# Mutating a nanobody against a Pseudomonas isomerase

A lone phenylalanine, set among the alanines of a helix, is the only aromatic residue in this site on 5-carboxymethyl-2-hydroxymuconate Delta-isomerase from Pseudomonas aeruginosa. The rest is mostly helical, mixing small side chains with glutamates. Every structure and outcome here is a prediction, with no measured affinity behind it.

Target sequence: MPHLVIEATANLRLETSPGELLEQANAALFASGQFGEADIKSRFVTLEAYRQGTAAVERAYLHACLSILDGRDAATRQALGESLCEVLAGAVAGGGEEGVQVSGGEEGVQV

Starting nanobody: DVQLQASGGGSVQAGGSLRLSCVASQNISKFTILGWYRQVPGSQRERVALIIGDIILYAGSVEGRFTISRDNAKNSIYLQMNNLKPEDSAVYYCRAASRRSYWGQGTQVTVSS

This is the structural model for those sequences.
């Protein structure tokens, strides 16, 4: 079953609420045609302790991990990641300003 | 570098209809998210309707009354608002997003009882 975890540093500013971001992310995954609507599960986690790099500057980041069952080819996984990243990056205030990073990945999971 | 021009707002009595338009300066087929938000002074901006791929999402308060649509040939996004209520009064903003969000300047909708 597809599971999406979005982790964001507590200092990250979003243009949309976390609940709205999850709704948009689930809609993008459903639009891919890869998953049943009710099978998509997502959650948003605010990170209270976080660090990016070693420099003494304030930074913020958002990372997403999509866990899906094996059996999809690399092109399909790439397209899923790109669609998800577009939704995530579009939700970050300032759209990738200095000191804000948006990243994500996919992994196959055996049950 | 993407400009969105919202229009079609105005004053209407409760039960009436309005149609909002938003024209983009670039081809709207390139955007993952197209939609409408609204904001009342002193409140956070609220999602009204979105198109994500071929999936359409509505706020529960407008479902069945509002219809979002797009016309790629005209680079336009529309919001048909029927059976308007005083609580629909707000500034309505269109949004187009891909790796960054672009917002229209807003159009005022005022519904009087």
């Amino acid at each position: 079953m597809p599971h999406l975890v979005i982790e964001a540093t507590a200092n990250l500013r979003l243009e949309t609420s976390p609940g709205e971001l999850l709704e948009q992310a689930n809609a993008a995954l459903f639009a891919s045609g890869q998953f049943g609507e009710a099978d998509i599960k997502s959650r948003f986690v605010t990170l209270e302790a976080y660090r990016q790099g070693t420099a003494a500057v304030e930074r913020a980041y958002l990372h997403a991990c999509l866990s899906i069952l094996d059996g999809r080819d690399a092109a399909t996984r790439q397209a899923l990641g790109e669609s998800l990243c577009e939704v995530l990056a579009g939700a970050v205030a300032g759209g990738g300003e200095e000191g804000v990073q948006v990243s994500g990945g996919e992994e196959g999971v055996q049950v | 570098d993407v400009q969105l021009q919202a229009s079609g707002g105005g004053s209407v009595q409760a039960g009436g209809s309005l149609r909002l338009s938003c024209v983009a300066s670039q081809n709207i087929s390139k955007f993952t998210i197209l939609g409408w938000y609204r904001q009342v002074p002193g409140s956070q901006r609220e999602r009204v309707a979105l198109i994500i791929g071929d999936i359409i999402l509505y706020a529960g308060s407008v479902e069945g009354r509002f219809t979002i649509s797009r016309d790629n040939a005209k680079n336009s996004i529309y919001l048909q608002m029927n059976n308007l209520k005083p609580e629909d009064s707000a500034v309505y903003y269109c949004r187009a997003a891909s790796r960054r969000s672009y917002w229209g300047q807003g159009t005022q909708v005022t519904v009087s009882s």

Numbering is sequential along each chain, not by an antibody scheme. Each mutant is made from and compared with the baseline, the best design so far.

## 1. L50E

L50, in the binder's CDR2, packs against target Q24. Changing it to glutamate is predicted to diminish binding. E50 still packs there and adds a hydrogen bond, but binder Y37 loses its own bond to Q24. A negative charge may also sit poorly near target E20.

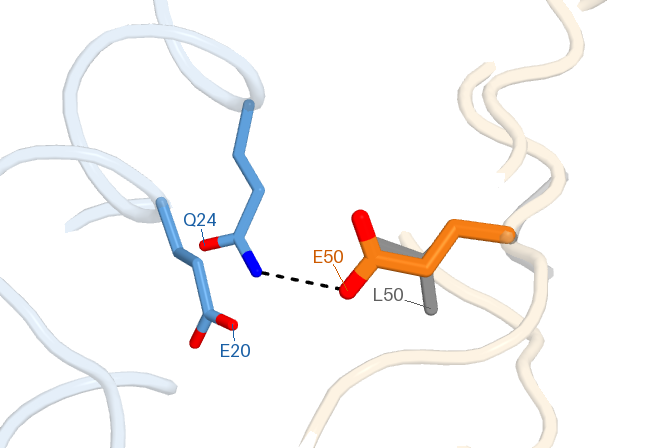
L50E beside target E20 and Q24, with the old side chain gray, the new one orange and target residues blue. Only one of the repeated predictions is pictured each time, with dashes for its possible hydrogen bonds; the text follows the consensus of the predictions, so the two can differ.

## 2. L50S and S98H

Binder L50 rests on target Q24, while S98 in CDR3 grazes target E86, V87 and G90. With serine and histidine in their places, the modelled interface deteriorates. S50 hydrogen-bonds to Q24 without packing, and H98 brushes only E86. Both polar replacements at position 50 suggest that a hydrogen bond is a poor trade for leucine, though S98H may contribute here.

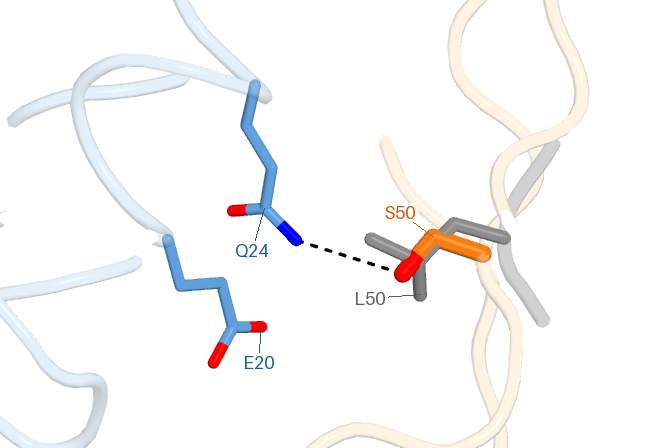
L50S with target E20 and Q24.

## 3. A97Q

A97, in the binder's CDR3, has no steady contact with the target. Glutamine here is expected to enhance affinity, and the mutant becomes the baseline. The longer side chain hydrogen-bonds to the backbone of target E86, and binder L57 gains packing on target Q24. These gains apparently outweigh the lost hydrogen bonds from binder Y37, S101 and W103 to target Q24, G90 and E15, respectively.

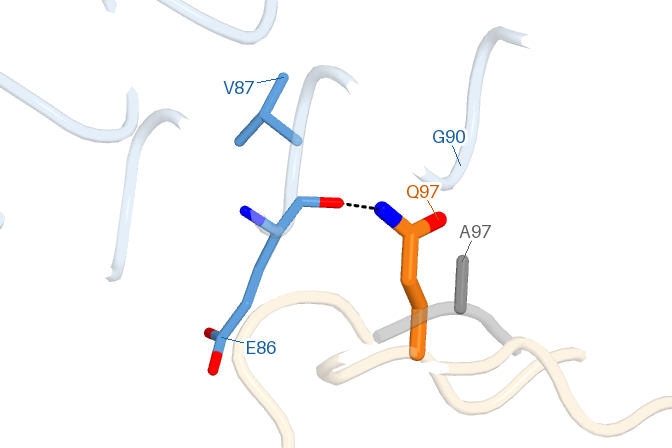
A97Q with target E86, V87 and G90.

## 4. I33S and D54S

Binder I33, in CDR1, packs on target V87, and D54, in CDR2, skims target A31. Turning both into serine is predicted to diminish binding sharply. Neither serine holds a steady contact, although binder R95 gains packing on target G90. Losing the hydrophobic contact with V87 is a plausible cause, but the two mutations are not separated.

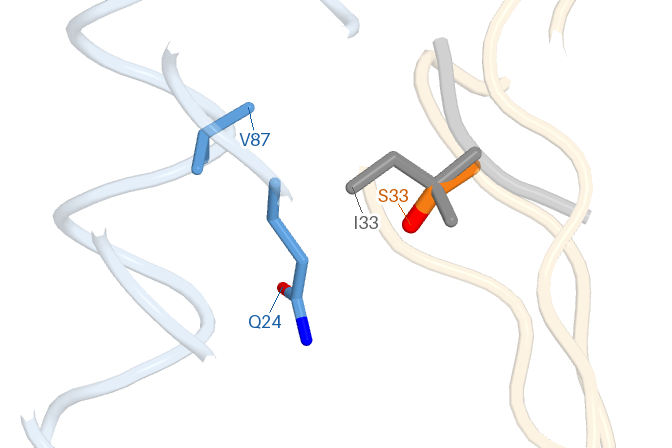
I33S with target Q24 and V87.

## 5. L57H

L57, in the binder's CDR2, lies against target E23 and Q24. With histidine there, the modelled interface deteriorates severely, and no reliable pose emerges. Leucine probably fits against the nonpolar stems of those side chains in a way that a flat, polar ring cannot.

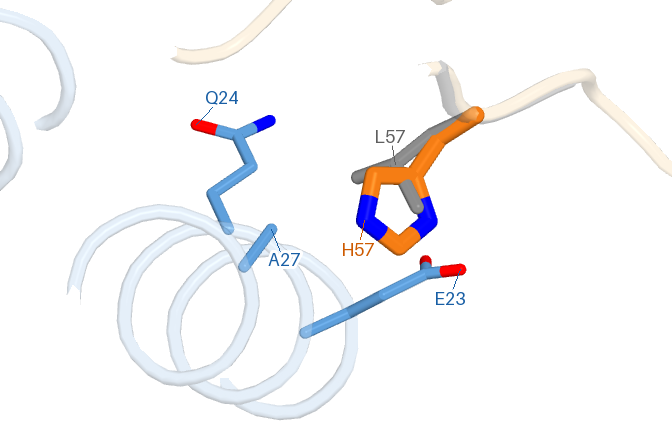
L57H laid onto the earlier design's pose, with target E23, Q24 and A27.

## 6. D54I

Binder D54, which only grazes target A31, becomes isoleucine. Affinity is expected to fall. I54 makes the same marginal contact, so the contacts do not explain the loss.

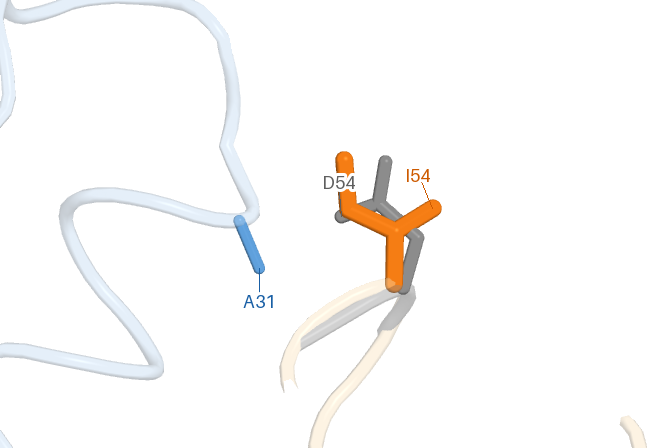
D54I beside target A31.

## 7. I33L and R99F

Binder I33 packs on target V87, and R99 in CDR3 lightly touches target E82, E86 and A89. Leucine and phenylalanine at these positions are predicted to diminish binding greatly. The nanobody has no dependable placement. The altered branching at 33 could be responsible, as could the loss of a positive charge near two glutamates.

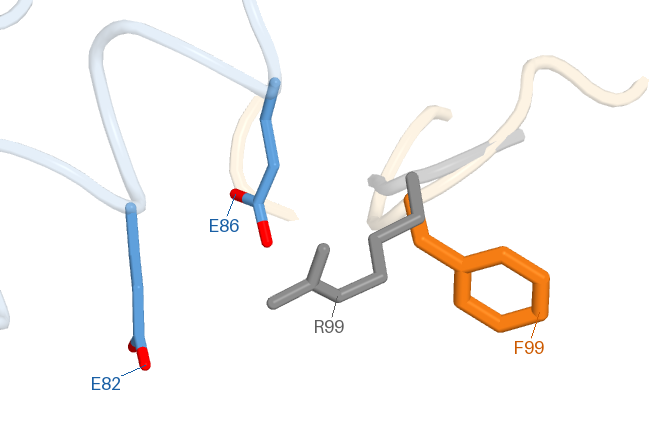
R99F laid onto the earlier design's pose, with target E82 and E86.

## 8. D54I and L57Y

This mutant pairs isoleucine at binder D54, on the fringe of target A31, with tyrosine at L57, which packs on target E23 and Q24. A large reduction in affinity is expected, and the pose becomes uncertain. Since D54I alone costs less and keeps a pose, the bulky tyrosine probably adds to the damage.

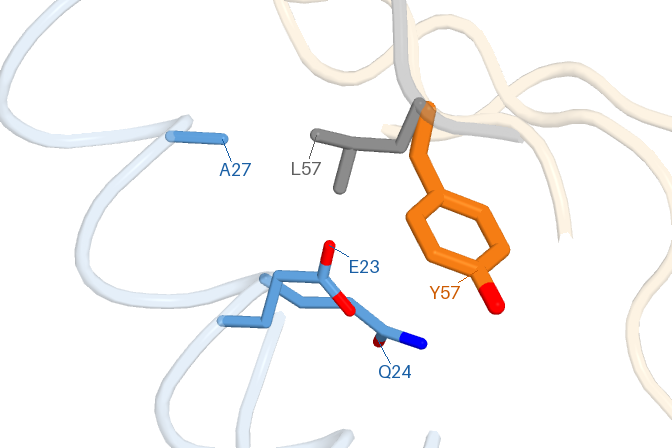
L57Y laid onto the earlier design's pose, with target E23, Q24 and A27.

## 9. L57S, R95F and R99P

Binder L57 packs on target E23 and Q24, R95 in CDR3 hydrogen-bonds to the backbone of target G90, and R99 brushes target E82, E86 and A89. When they become serine, phenylalanine and proline, the modelled interface deteriorates drastically. No trustworthy pose remains. The mutant gives up a packing side chain and two positive charges facing an acidic site, and any of these could matter.

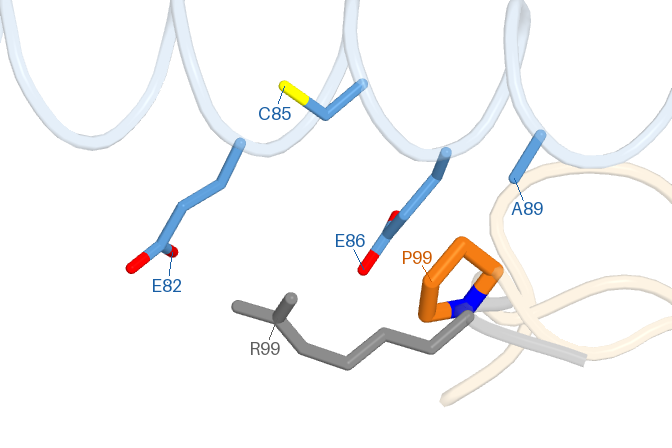
R99P laid onto the earlier design's pose, with target E82, C85, E86 and A89.

## 10. T32V and S101A

T32, in the binder's CDR1, hydrogen-bonds to and packs on target E86, while S101 in CDR3 has no steady contact in this baseline. Valine and alanine together are predicted to boost binding, and both are carried forward.

V32 gives up the hydrogen bond but packs on target E86 and V87, and A101 grazes target E15 and G90. Binder I33 now reaches target Q24 as L57 leaves it, and Q97 adds a bond to the backbone of target V87. Swapping a hydroxyl for a methyl plausibly suits the nonpolar surface of V87, though neither mutation is tested alone.

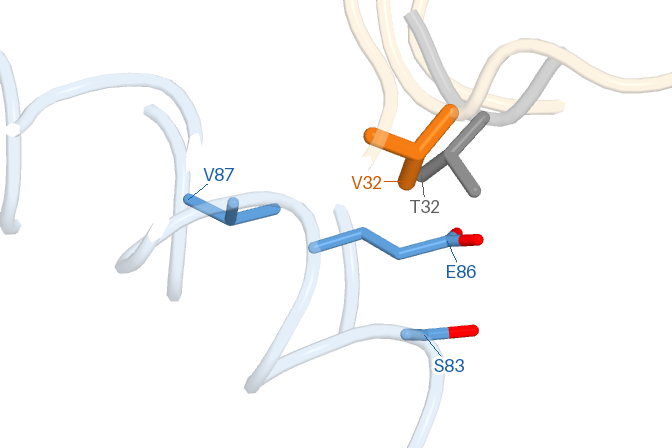
T32V with target S83, E86 and V87.

## 11. K30R, V32I and I52V

Binder K30, in CDR1, has no steady target contact. V32 packs on target E86 and V87, and I52 in CDR2 covers target Q24, A27 and A28. With arginine, isoleucine and valine, respectively, the modelled interface improves, giving a new baseline.

R30 still makes no steady contact. I32 extends its packing to target S83, while V52 keeps the two alanines and releases Q24. A better distribution of hydrophobic bulk may explain the gain, which belongs to the three mutations jointly.

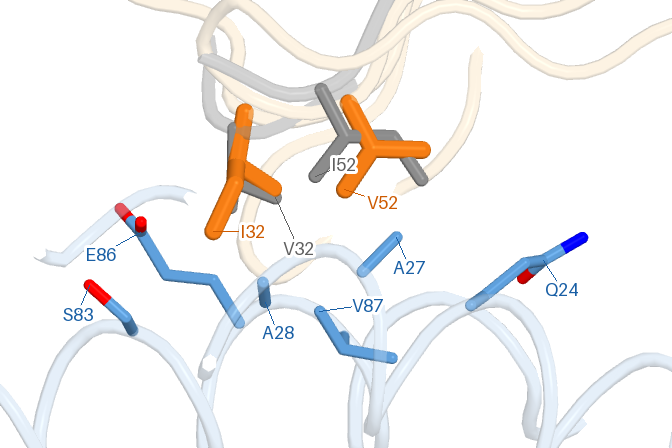
I52V and V32I with target Q24, A27, A28, S83, E86 and V87.

## 12. V52K and I55M

In the binder's CDR2, V52 sits on target A27 and A28, and I55 on target A27, F30 and A31. Substituting lysine and methionine is expected to reduce affinity steeply. The complex cannot be modelled with confidence. This nonpolar patch offers lysine little charge compensation, and both flexible chains may fit it less well than compact, branched ones.

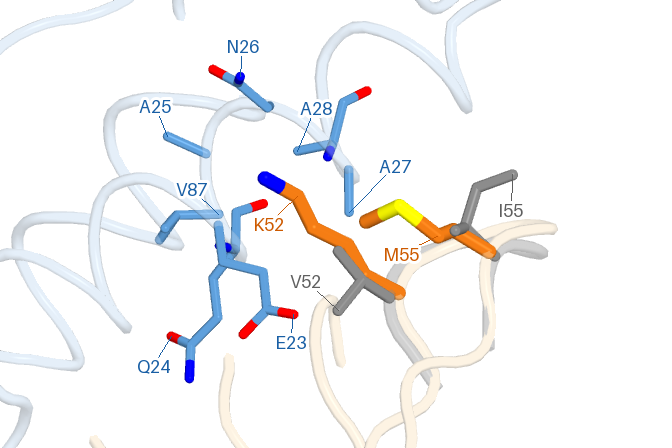
V52K and I55M laid onto the earlier design's pose, with target residues E23 through A28 and V87.

## 13. I33F and L57F

Binder I33 now packs on target Q24 and V87, and L57 on target E23 and A27. Phenylalanine at both positions is predicted to diminish binding severely, leaving no credible pose. The rings may be too large, which would agree with the histidine and tyrosine results at 57.

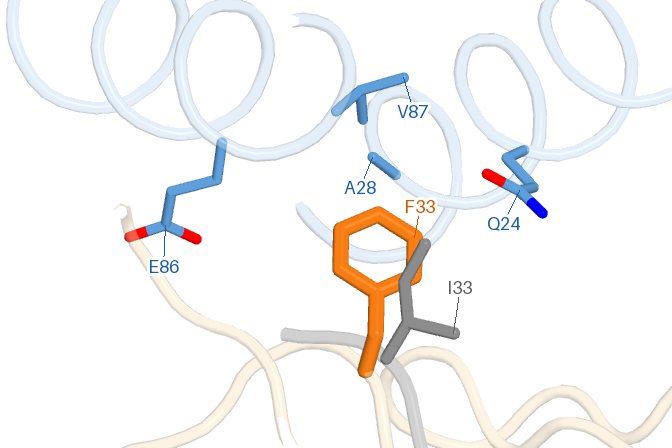
I33F with target Q24, A28, E86 and V87.

## 14. I33Q, G53N and I55L

Binder I33 spans target Q24 and V87, G53 in CDR2 skims target A31, and I55 packs on target A27, F30 and A31. The modelled interface deteriorates markedly when they become glutamine, asparagine and leucine. No pose is well supported. Added polarity at 33, lost glycine flexibility and a reshaped side chain at 55 are all possible causes.

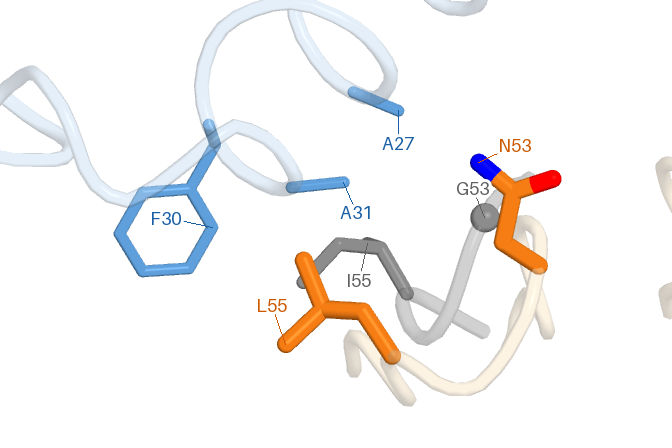
I55L and G53N with target A27, F30 and A31.

## 15. D54S and S98Y

Both binder residues are peripheral, with D54 brushing target A31 and S98 brushing target E86 and G90. Serine at 54 with tyrosine at 98 is expected to reduce affinity greatly.

The new residues only graze A31 and E86, but other contacts shift. Binder I33 leaves target V87, and R95 loses both a salt bridge to target E15 and its bond to the target G90 backbone. New hydrogen bonds from binder Y37 to target Q24 and from the R99 backbone to target E86 do not appear to compensate. The tyrosine may displace CDR3, though D54S could share the blame.

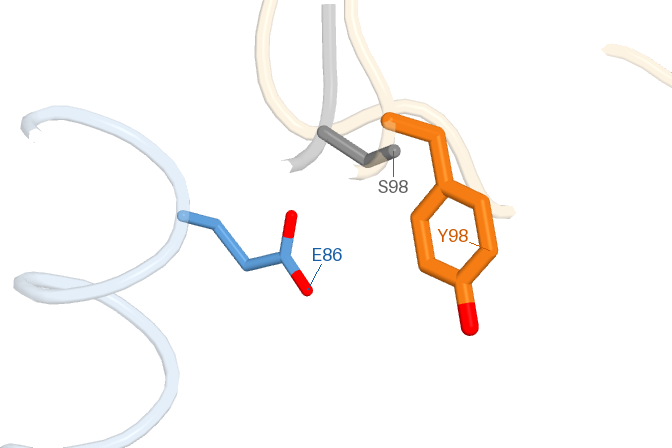
S98Y beside target E86.

## 16. I55V and Q97A

Binder I55 packs on target A27, F30 and A31. Q97 hydrogen-bonds to the backbone of target E86 and V87 and rests on target G90. Shortening them to valine and alanine is predicted to diminish binding.

V55 keeps all three partners, whereas A97 holds none. Binder Y37 regains contact with target E20 and Q24, apparently to insufficient effect. Given the earlier gain from A97Q alone, losing the glutamine is the likelier cause.

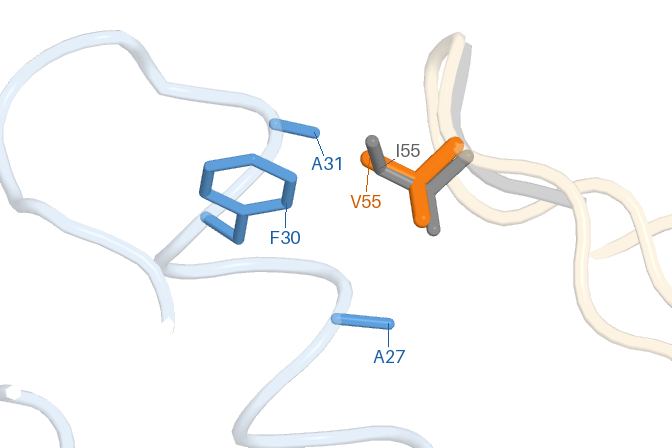
I55V with target A27, F30 and A31.

## 17. I33S, I55V and S98N

Binder I33 packs on target Q24 and V87, I55 covers target A27, F30 and A31, and S98 grazes target E86 and G90. With serine, valine and asparagine, the modelled interface deteriorates sharply.

V55 and N98 keep the same partners, but S33 merely brushes Q24. Binder I32 also loses target V87, and R99 loses its backbone bond with target G90, while Y37 again engages target E20 and Q24. As in mutant 4, uncovering V87 is a plausible cause.

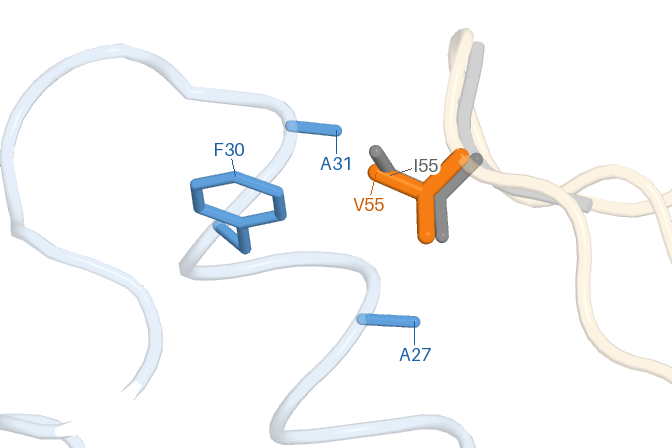
I55V with target A27, F30 and A31.

## What the predictions favor

The best design is mutant 11, which differs from the start by K30R, T32I, I52V, A97Q and S101A. Its interface is modelled with confidence, and it is predicted to bind far better than the starting nanobody.

Final nanobody: DVQLQASGGGSVQAGGSLRLSCVASQNISRFIILGWYRQVPGSQRERVALIVGDIILYAGSVEGRFTISRDNAKNSIYLQMNNLKPEDSAVYYCRAQSRRAYWGQGTQVTVSS

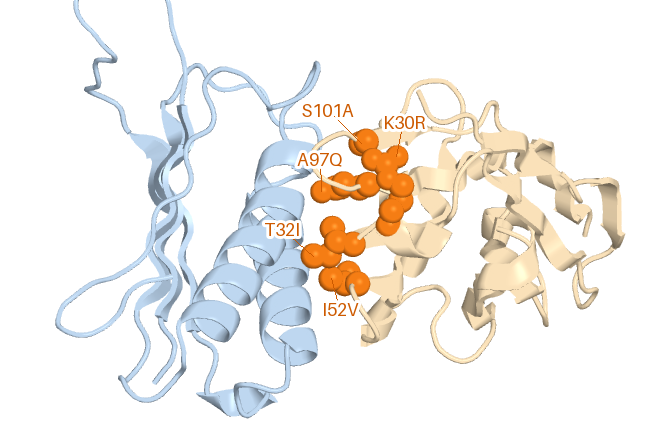
The whole final complex, with the target pale blue, the binder pale orange and side chains that differ from the start as orange spheres.

The predictions favor branched aliphatic side chains across the target's helices. Binder I32 and I33 cover target V87, V52 and I55 cover the patch formed by target A27, A28, F30 and A31, and L50 and L57 lie against target Q24 and E23, respectively.

The favored polar contacts are with the target's backbone and glutamates. Binder Q97 bonds to the backbone of target E86 and V87, while R95 and the backbone of R99 bond to target G90. R95 and framework R47 form salt bridges with target E15 and E23, respectively, although R47 is never varied.

The models argue against polar residues at binder position 50, rings at 57 and alanine at 97. Every mutant that replaces I33, D54, I55, S98 or R99 is also predicted to bind less well, though among these only D54 is changed alone. Overall, this target appears to favor close aliphatic packing and hydrogen bonds to its backbone over extra bulk or additional hydrogen bonds to its Q24.